# Redesigning a nanobody against ThiS

The target is the thiamine biosynthesis protein ThiS from Bacillales.

Target sequence: MKITVNGNGLEVQEDIKHIKGLIDFLGLEDKPLIVEHNQQILQKEAHEKAVLESGDKVEIVHFVGGG

Starting nanobody, numbered sequentially along the chain: EVQLVESGGGLVQPGGSLRLSCAASGRTDSIIAMAWFRQAPGQEREFVAGIAVVIDYELYADSVRGRFTNSRDNSKNTLYLQMNSLRAEDTAVYYCAAIVKLRRGSYDDPREYDYWGQGTLVTVSS

The two are predicted to dock like this:
Amino acid sequence: MKITVNGNGLEVQEDIKHIKGLIDFLGLEDKPLIVEHNQQILQKEAHEKAVLESGDKVEIVHFVGGG
Amino acid sequence: EVQLVESGGGLVQPGGSLRLSCAASGRTDSIIAMAWFRQAPGQEREFVAGIAVVIDYELYADSVRGRFTNSRDNSKNTLYLQMNSLRAEDTAVYYCAAIVKLRRGSYDDPREYDYWGQGTLVTVSS
């Protein structure tokens, strides 16, 4: 399926079903991430339940300071 | 809209402790993150400590790590800053700030924050 992540097109395998799977695919699984899925800010617990579909828009922001 | 009101500033001796409060009101369910910034005279506003409320994750500036602790009372929409082992260089006006619009910038950048409180003065002096 094809989705948009941070404004960029991304082809993901069909077995990636949820936002959590996308995070793991991107190698971000241990980072403090704020996720907006189709303009909805997700609580931490929703990462495992929010379903990905083709055409979805995802914003992923790493909660860090520059120093 | 969101309103932020800081309290708890005052005069304290070096090595002492102080607890700041930031009461949030208005559309508090829209808050993504909250933070404390501080500004000493003649200096730019600098990041102190923050919390991404939607994921319960805390971030601290290196200069305060281990001495300052954020906490929250969700039922009262109040962010606290417990400041321990205070030093003269901690003297500043402390500001509470909130993000309600997700941006791809750095969370220690004051330009990323949508709402600000009035500030509360902390003076660390003998």

All structures and binding effects here come from computation rather than measurement.

## CDR2 and CDR3 around the target's hydrophobic face

The first trial makes G50K in the starting design, our initial template. Gly50, in the binder's CDR2, only grazes the target's Phe63. The variant is predicted to bind more weakly than the template, so it is dropped. It has no reliable modelled pose to inspect, but a long, charged lysine probably fits poorly in the space beside that ring.

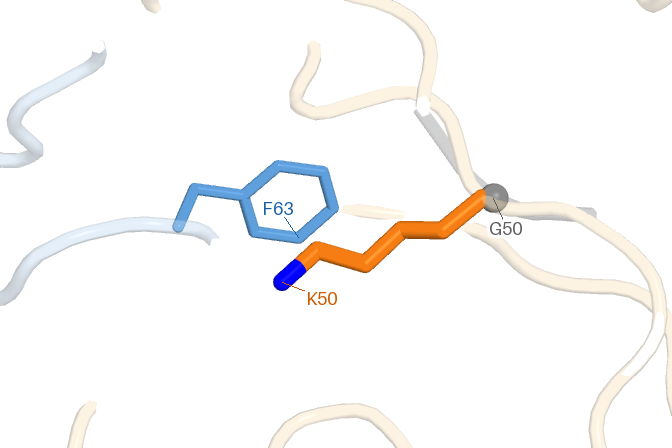
G50K overlaid on the template's pose near target Phe63, with the old side chain gray, the new one orange and target residues blue. The close-ups each come from a single predicted structure, whose polar contacts are dashed; the text follows the consensus of the predictions, so the two can differ.

Next comes Y57L+R104H. The binder's Tyr57 rests against target Pro32 and Phe63, while Arg104 in CDR3 forms a salt bridge with target Glu59, leans on Asn6 and hydrogen-bonds to its backbone. The pair destabilizes the predicted complex and is discarded. Leu57 retains only Pro32, and His104 hydrogen-bonds to Glu59 and meets Val61 but leaves Asn6. Binder Ala52, Ile55 and Leu59 also lose contact with Ile34, Lys44 and Val64, respectively. This trial alone cannot apportion the blame.

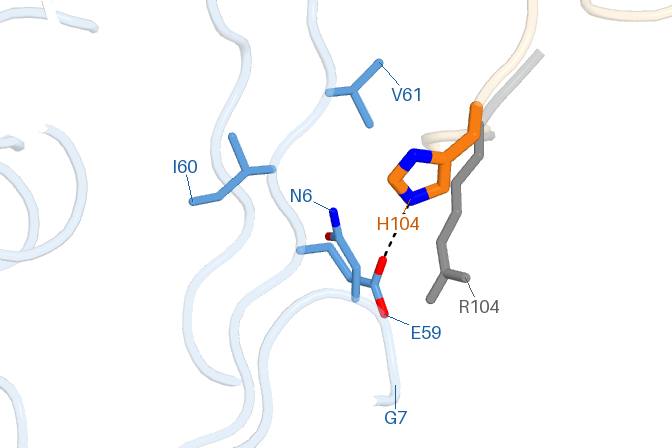
R104H beside target Asn6, Glu59 and Val61.

Y57E replaces the same tyrosine, over target Pro32 and Phe63, with an acid. Predicted binding afterward is about the same, and the template stays. Glu57 keeps Pro32 and loses Phe63, while binder Ile55 picks up target Ile34. The ring's contact with Phe63 appears dispensable here, perhaps because its neighbor compensates.

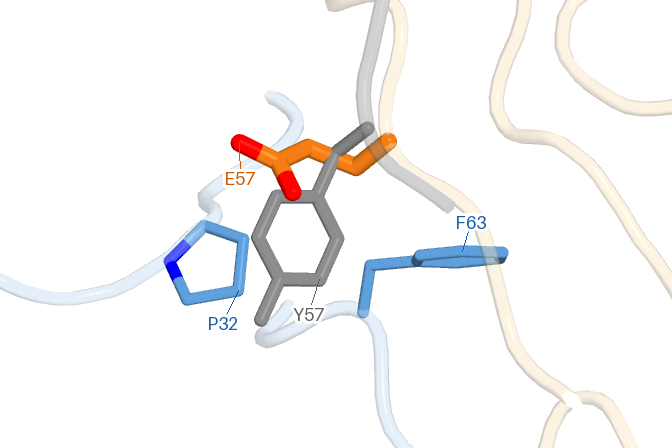
Y57E beside target Pro32 and Phe63.

Y57W puts a larger ring where the tyrosine meets Pro32 and Phe63. The binder's modelled hold is essentially unchanged, so tyrosine remains. Trp57 touches the same target residues, suggesting that the extra bulk fits but finds nothing new to do.

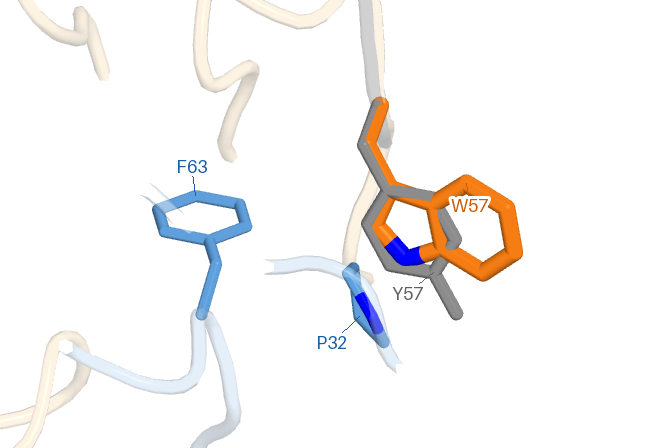
Y57W beside target Pro32 and Phe63.

In V54I+S106R, the binder's Val54 starts against target Ile34 and Ile41, with a backbone-to-backbone hydrogen bond to Lys44. Ser106 just brushes the target's tail at Val64, Gly65 and Gly66. This variant's predicted binding is weaker than the template's, and it is set aside.

Ile54 adds contacts with Leu42 and Gln43 but loses the Lys44 bond, and binder Ala52 leaves Ile34. Arg106 lies against Val64, and binder Arg65 gains a hydrogen bond to the Gly67 backbone. The bulkier isoleucine may push CDR2 out of register, though neither change is tested alone.

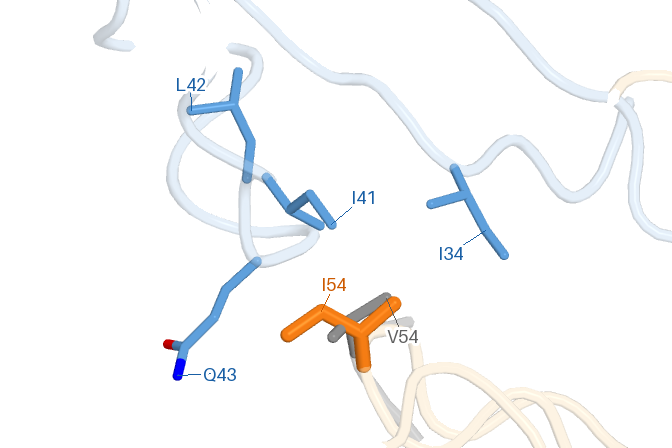
V54I among target Ile34, Ile41, Leu42 and Gln43.

L102G removes a CDR3 side chain that nestles among target Ile34, Ile41 and Val61. The change strongly destabilizes the computed complex, and leucine stays. No dependable pose emerges. Glycine likely leaves this hydrophobic patch uncovered and makes the loop floppier, which points to Leu102 as an anchor.

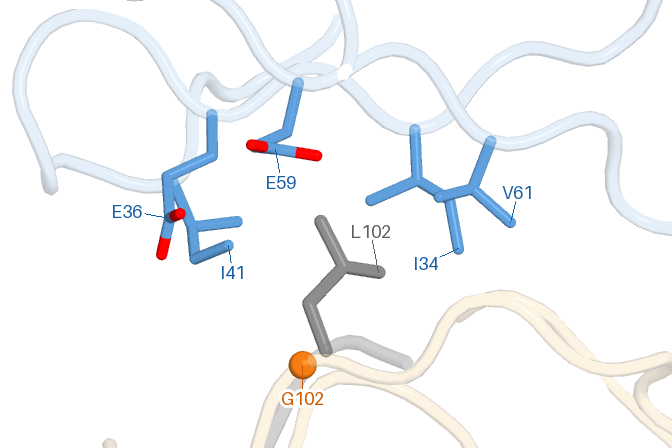
L102G overlaid on the template's pose near target Ile34, Ile41 and Val61.

## CDR3 at the target's tail and Glu59

D108H alters a binder aspartate that lies against target Gly65 and hydrogen-bonds to the Gly66 backbone. Binding is predicted to be much the same, so the template is retained. His108 preserves the Gly65 contact without the hydrogen bond. On this template, neither that bond nor the negative charge seems essential.

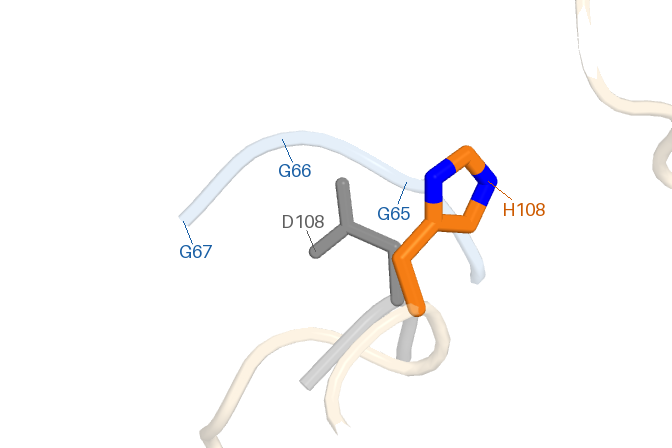
D108H beside target Gly65, Gly66 and Gly67.

R104Y swaps out the arginine that reaches target Asn6 and pairs with Glu59. The predicted grip hardly shifts, and arginine is kept. Tyr104 hydrogen-bonds to Glu59 and rests on Val61, while binder Leu102 gains contact with Glu59. A neutral hydrogen bond plus some hydrophobic packing can apparently stand in for the salt bridge and the Asn6 contacts.

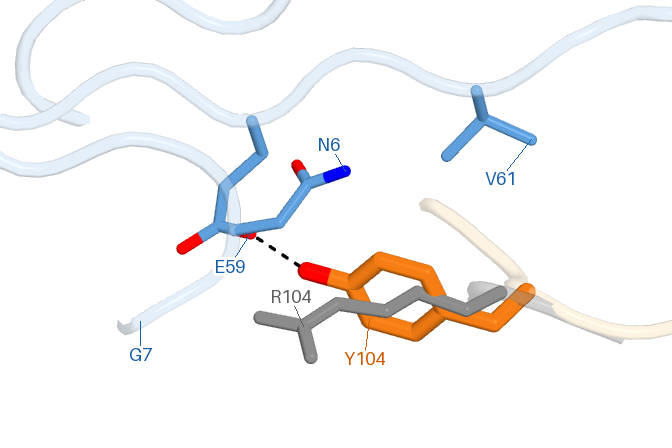
R104Y beside target Asn6, Glu59 and Val61.

## The interface rim and the glycine tail

E58S changes a CDR2 glutamate that has no consistent contact with the target. The variant is expected to bind more strongly and becomes the template. Ser58 makes no lasting contact either, so the contacts do not explain the gain. An indirect effect on loop shape or overall charge is possible.

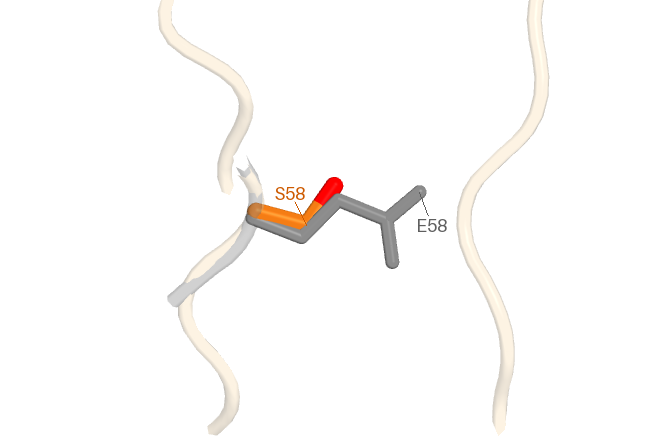
E58S, with no target residue close enough to draw.

S106Y+D109N is built on that new template, where binder Ser106 skims target Val64 and Gly66 and Asp109 has no stable partner. Together the changes stabilize the predicted complex, and both are carried forward.

Tyr106 lies along Val64, Gly65 and Gly66, while Asn109 still makes no regular contact. Glycines leave their backbone exposed, giving a flat ring a good surface to lie on. That makes the tyrosine a plausible source of the gain, but the trial does not separate it from D109N.

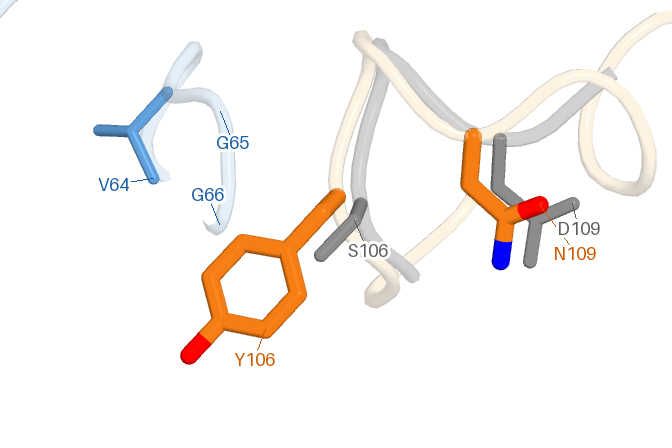
S106Y+D109N near target Val64, Gly65 and Gly66.

Then comes A52S+D108N. The binder's Ala52 touches target Ile34 and Phe63. Asp108 rests on Gly65 and, in the current template, hydrogen-bonds to the backbones of both Gly66 and Gly67. Computed binding is weaker afterward, and neither change is kept. Ser52 holds Phe63 but loses Ile34, and Asn108 loses only its bond to Gly67. A hydroxyl in a hydrophobic spot, looser anchoring of the tail, or both could be responsible.

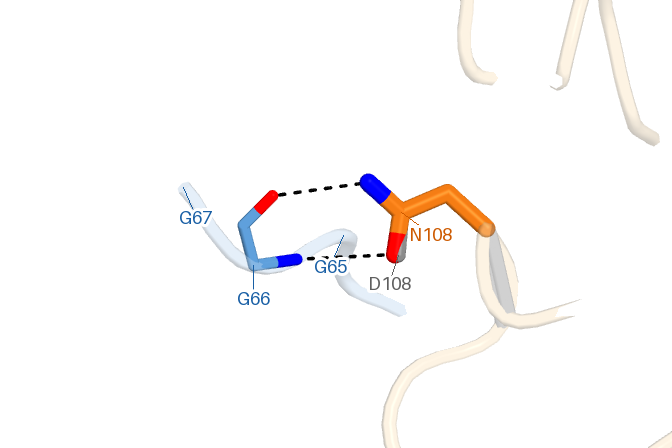
D108N beside target Gly65, Gly66 and Gly67.

D108G strips away the side chain that holds those target glycines. The modelled hold loosens, so aspartate stays. Gly108 makes only glancing contact with Val64 and Gly65, and the tail's partners shift. Binder Phe47 meets Gly66, binder Asp62 meets Gly67, and Tyr106 trades its packing against Gly66 for a hydrogen bond to that backbone.

Since histidine was tolerated earlier, having a side chain against Gly65 may matter more than any particular hydrogen bond, although that comparison spans different templates.

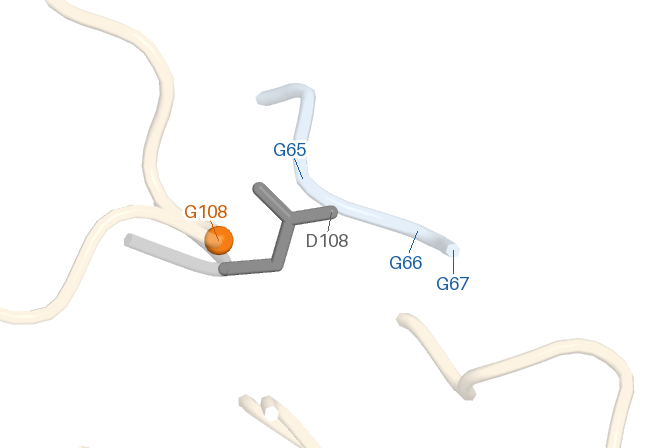
D108G beside target Gly65, Gly66 and Gly67.

E112F replaces a CDR3 glutamate that does not steadily engage the target. Predicted binding is stronger than the template's, and this variant takes its place. Phe112 has no persistent target contact either, leaving the gain unexplained. Each accepted variant so far removes an acidic residue, so reduced negative charge may help, but that is only an inference.

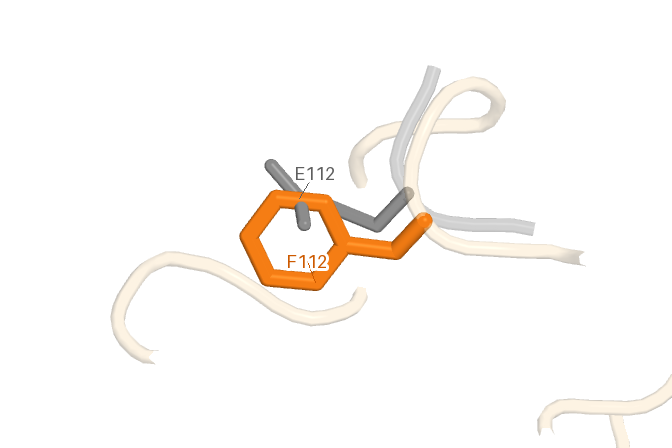
E112F, with no target residue near enough to show.

## The central CDR2 and CDR3 contacts

I55K+L102Y alters both loops. The binder's Ile55 sits against target Pro32, Leu33 and Lys44, and Leu102 covers Ile34, Ile41 and Val61. The pair greatly destabilizes the modelled complex and is rejected. With no trustworthy pose, the reasons are speculative. Lys55 would bring positive charge near target Lys44, and Tyr102 may be too bulky for the leucine's site. Either could account for the loss.

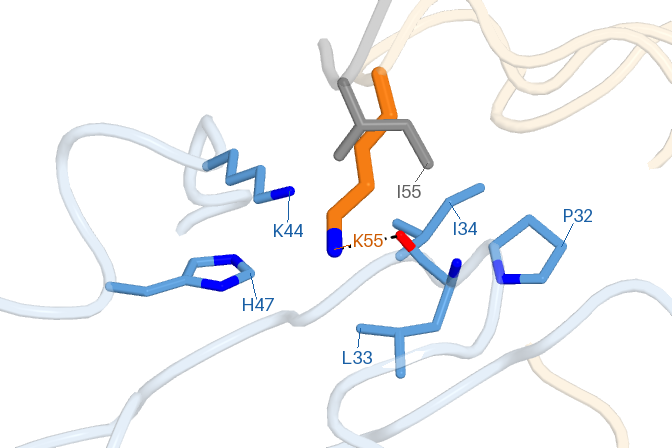
I55K near target Pro32, Leu33 and Lys44.

R104L+D108K changes the binder arginine that engages target Asn6 and Glu59, along with the aspartate that holds Gly65 through Gly67. Binding is predicted to be far weaker, and the template stands.

Leu104 cannot hydrogen-bond to Glu59 with its side chain and only brushes Ile60 and Val61. Lys108 finds no steady partner. The binder's Tyr106 loses Val64, and Tyr107 loses its backbone hydrogen bond to that residue, though binder Ala33 gains Phe63. Giving up both polar attachments seems to unseat CDR3, but their individual costs are unknown.

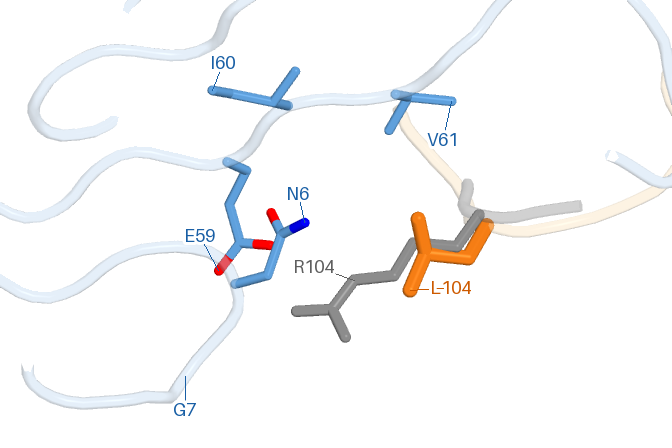
R104L beside target Glu59, Ile60 and Val61.

Y57L, now on its own, again replaces the binder tyrosine that touches target Pro32 and Phe63. The predicted hold loosens sharply, so tyrosine is retained. Leu57 keeps only Pro32. Yet glutamate also lost Phe63 without a penalty on the starting template, so that missing contact does not by itself explain the drop.

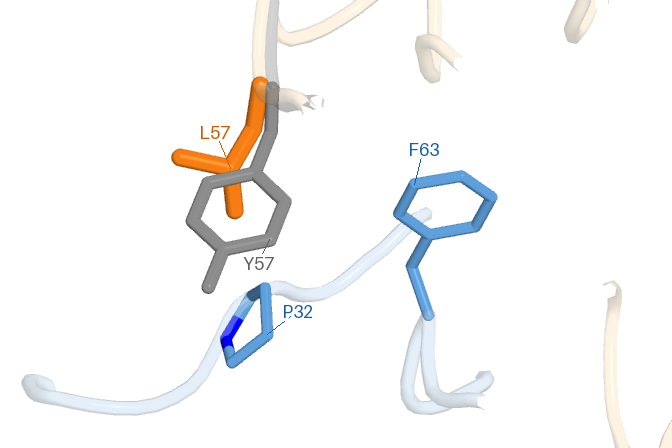
Y57L beside target Pro32 and Phe63.

Y57W is also tried on the current template, where Tyr57 still spans Pro32 and Phe63. Its computed binding is on par with the template's, and it is not adopted. This time Trp57 touches only Pro32, just as leucine did. Their different outcomes must depend on something these contacts do not capture.

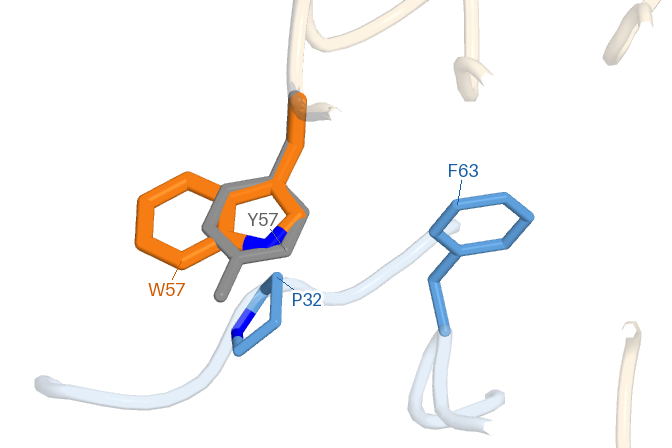
Y57W on the updated template, beside target Pro32 and Phe63.

## What ThiS wants from a binder

The best design carries E58S+S106Y+D109N+E112F. It has a confidently modelled interface and is predicted to bind far better than the starting nanobody.

Final sequence: EVQLVESGGGLVQPGGSLRLSCAASGRTDSIIAMAWFRQAPGQEREFVAGIAVVIDYSLYADSVRGRFTNSRDNSKNTLYLQMNSLRAEDTAVYYCAAIVKLRRGYYDNPRFYDYWGQGTLVTVSS

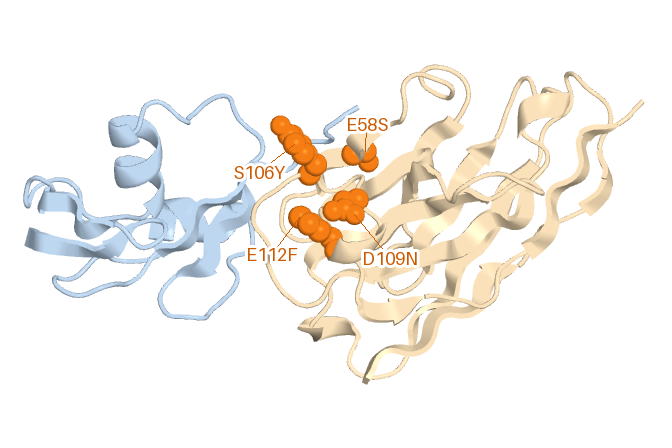
The final complex, with the target pale blue, the binder pale orange and side chains that differ from the start as orange spheres.

The predictions favor hydrophobic side chains of modest size over the target's Ile34, Ile41, Val61 and Phe63. The binder supplies Ile32, Ala52, Val54, Leu59 and especially Leu102, with Ile55 against target Pro32 and Leu33. Tyr107 adds a ring over Val61 and Phe63. Preserve the backbone hydrogen bonds from binder Val54 to target Lys44 and from binder Tyr107 to target Val64, since each disappears in a variant predicted to bind more weakly.

At the edges, the models favor a hydrogen-bond donor at binder position 104, arginine or tyrosine, facing target Glu59. The target's glycine tail is well served by Tyr106, tested only together with Asn109, and by Asp108 resting on Gly65. Position 57 works with tyrosine or tryptophan, and with glutamate on the starting template. Ser58 and Phe112 improve predicted binding without steady target contact.

The single changes to avoid are lysine at binder position 50, leucine at 57 and glycine at 102 or 108. Be wary, too, of adding bulk or polarity to the hydrophobic center, though most of that evidence comes from paired changes.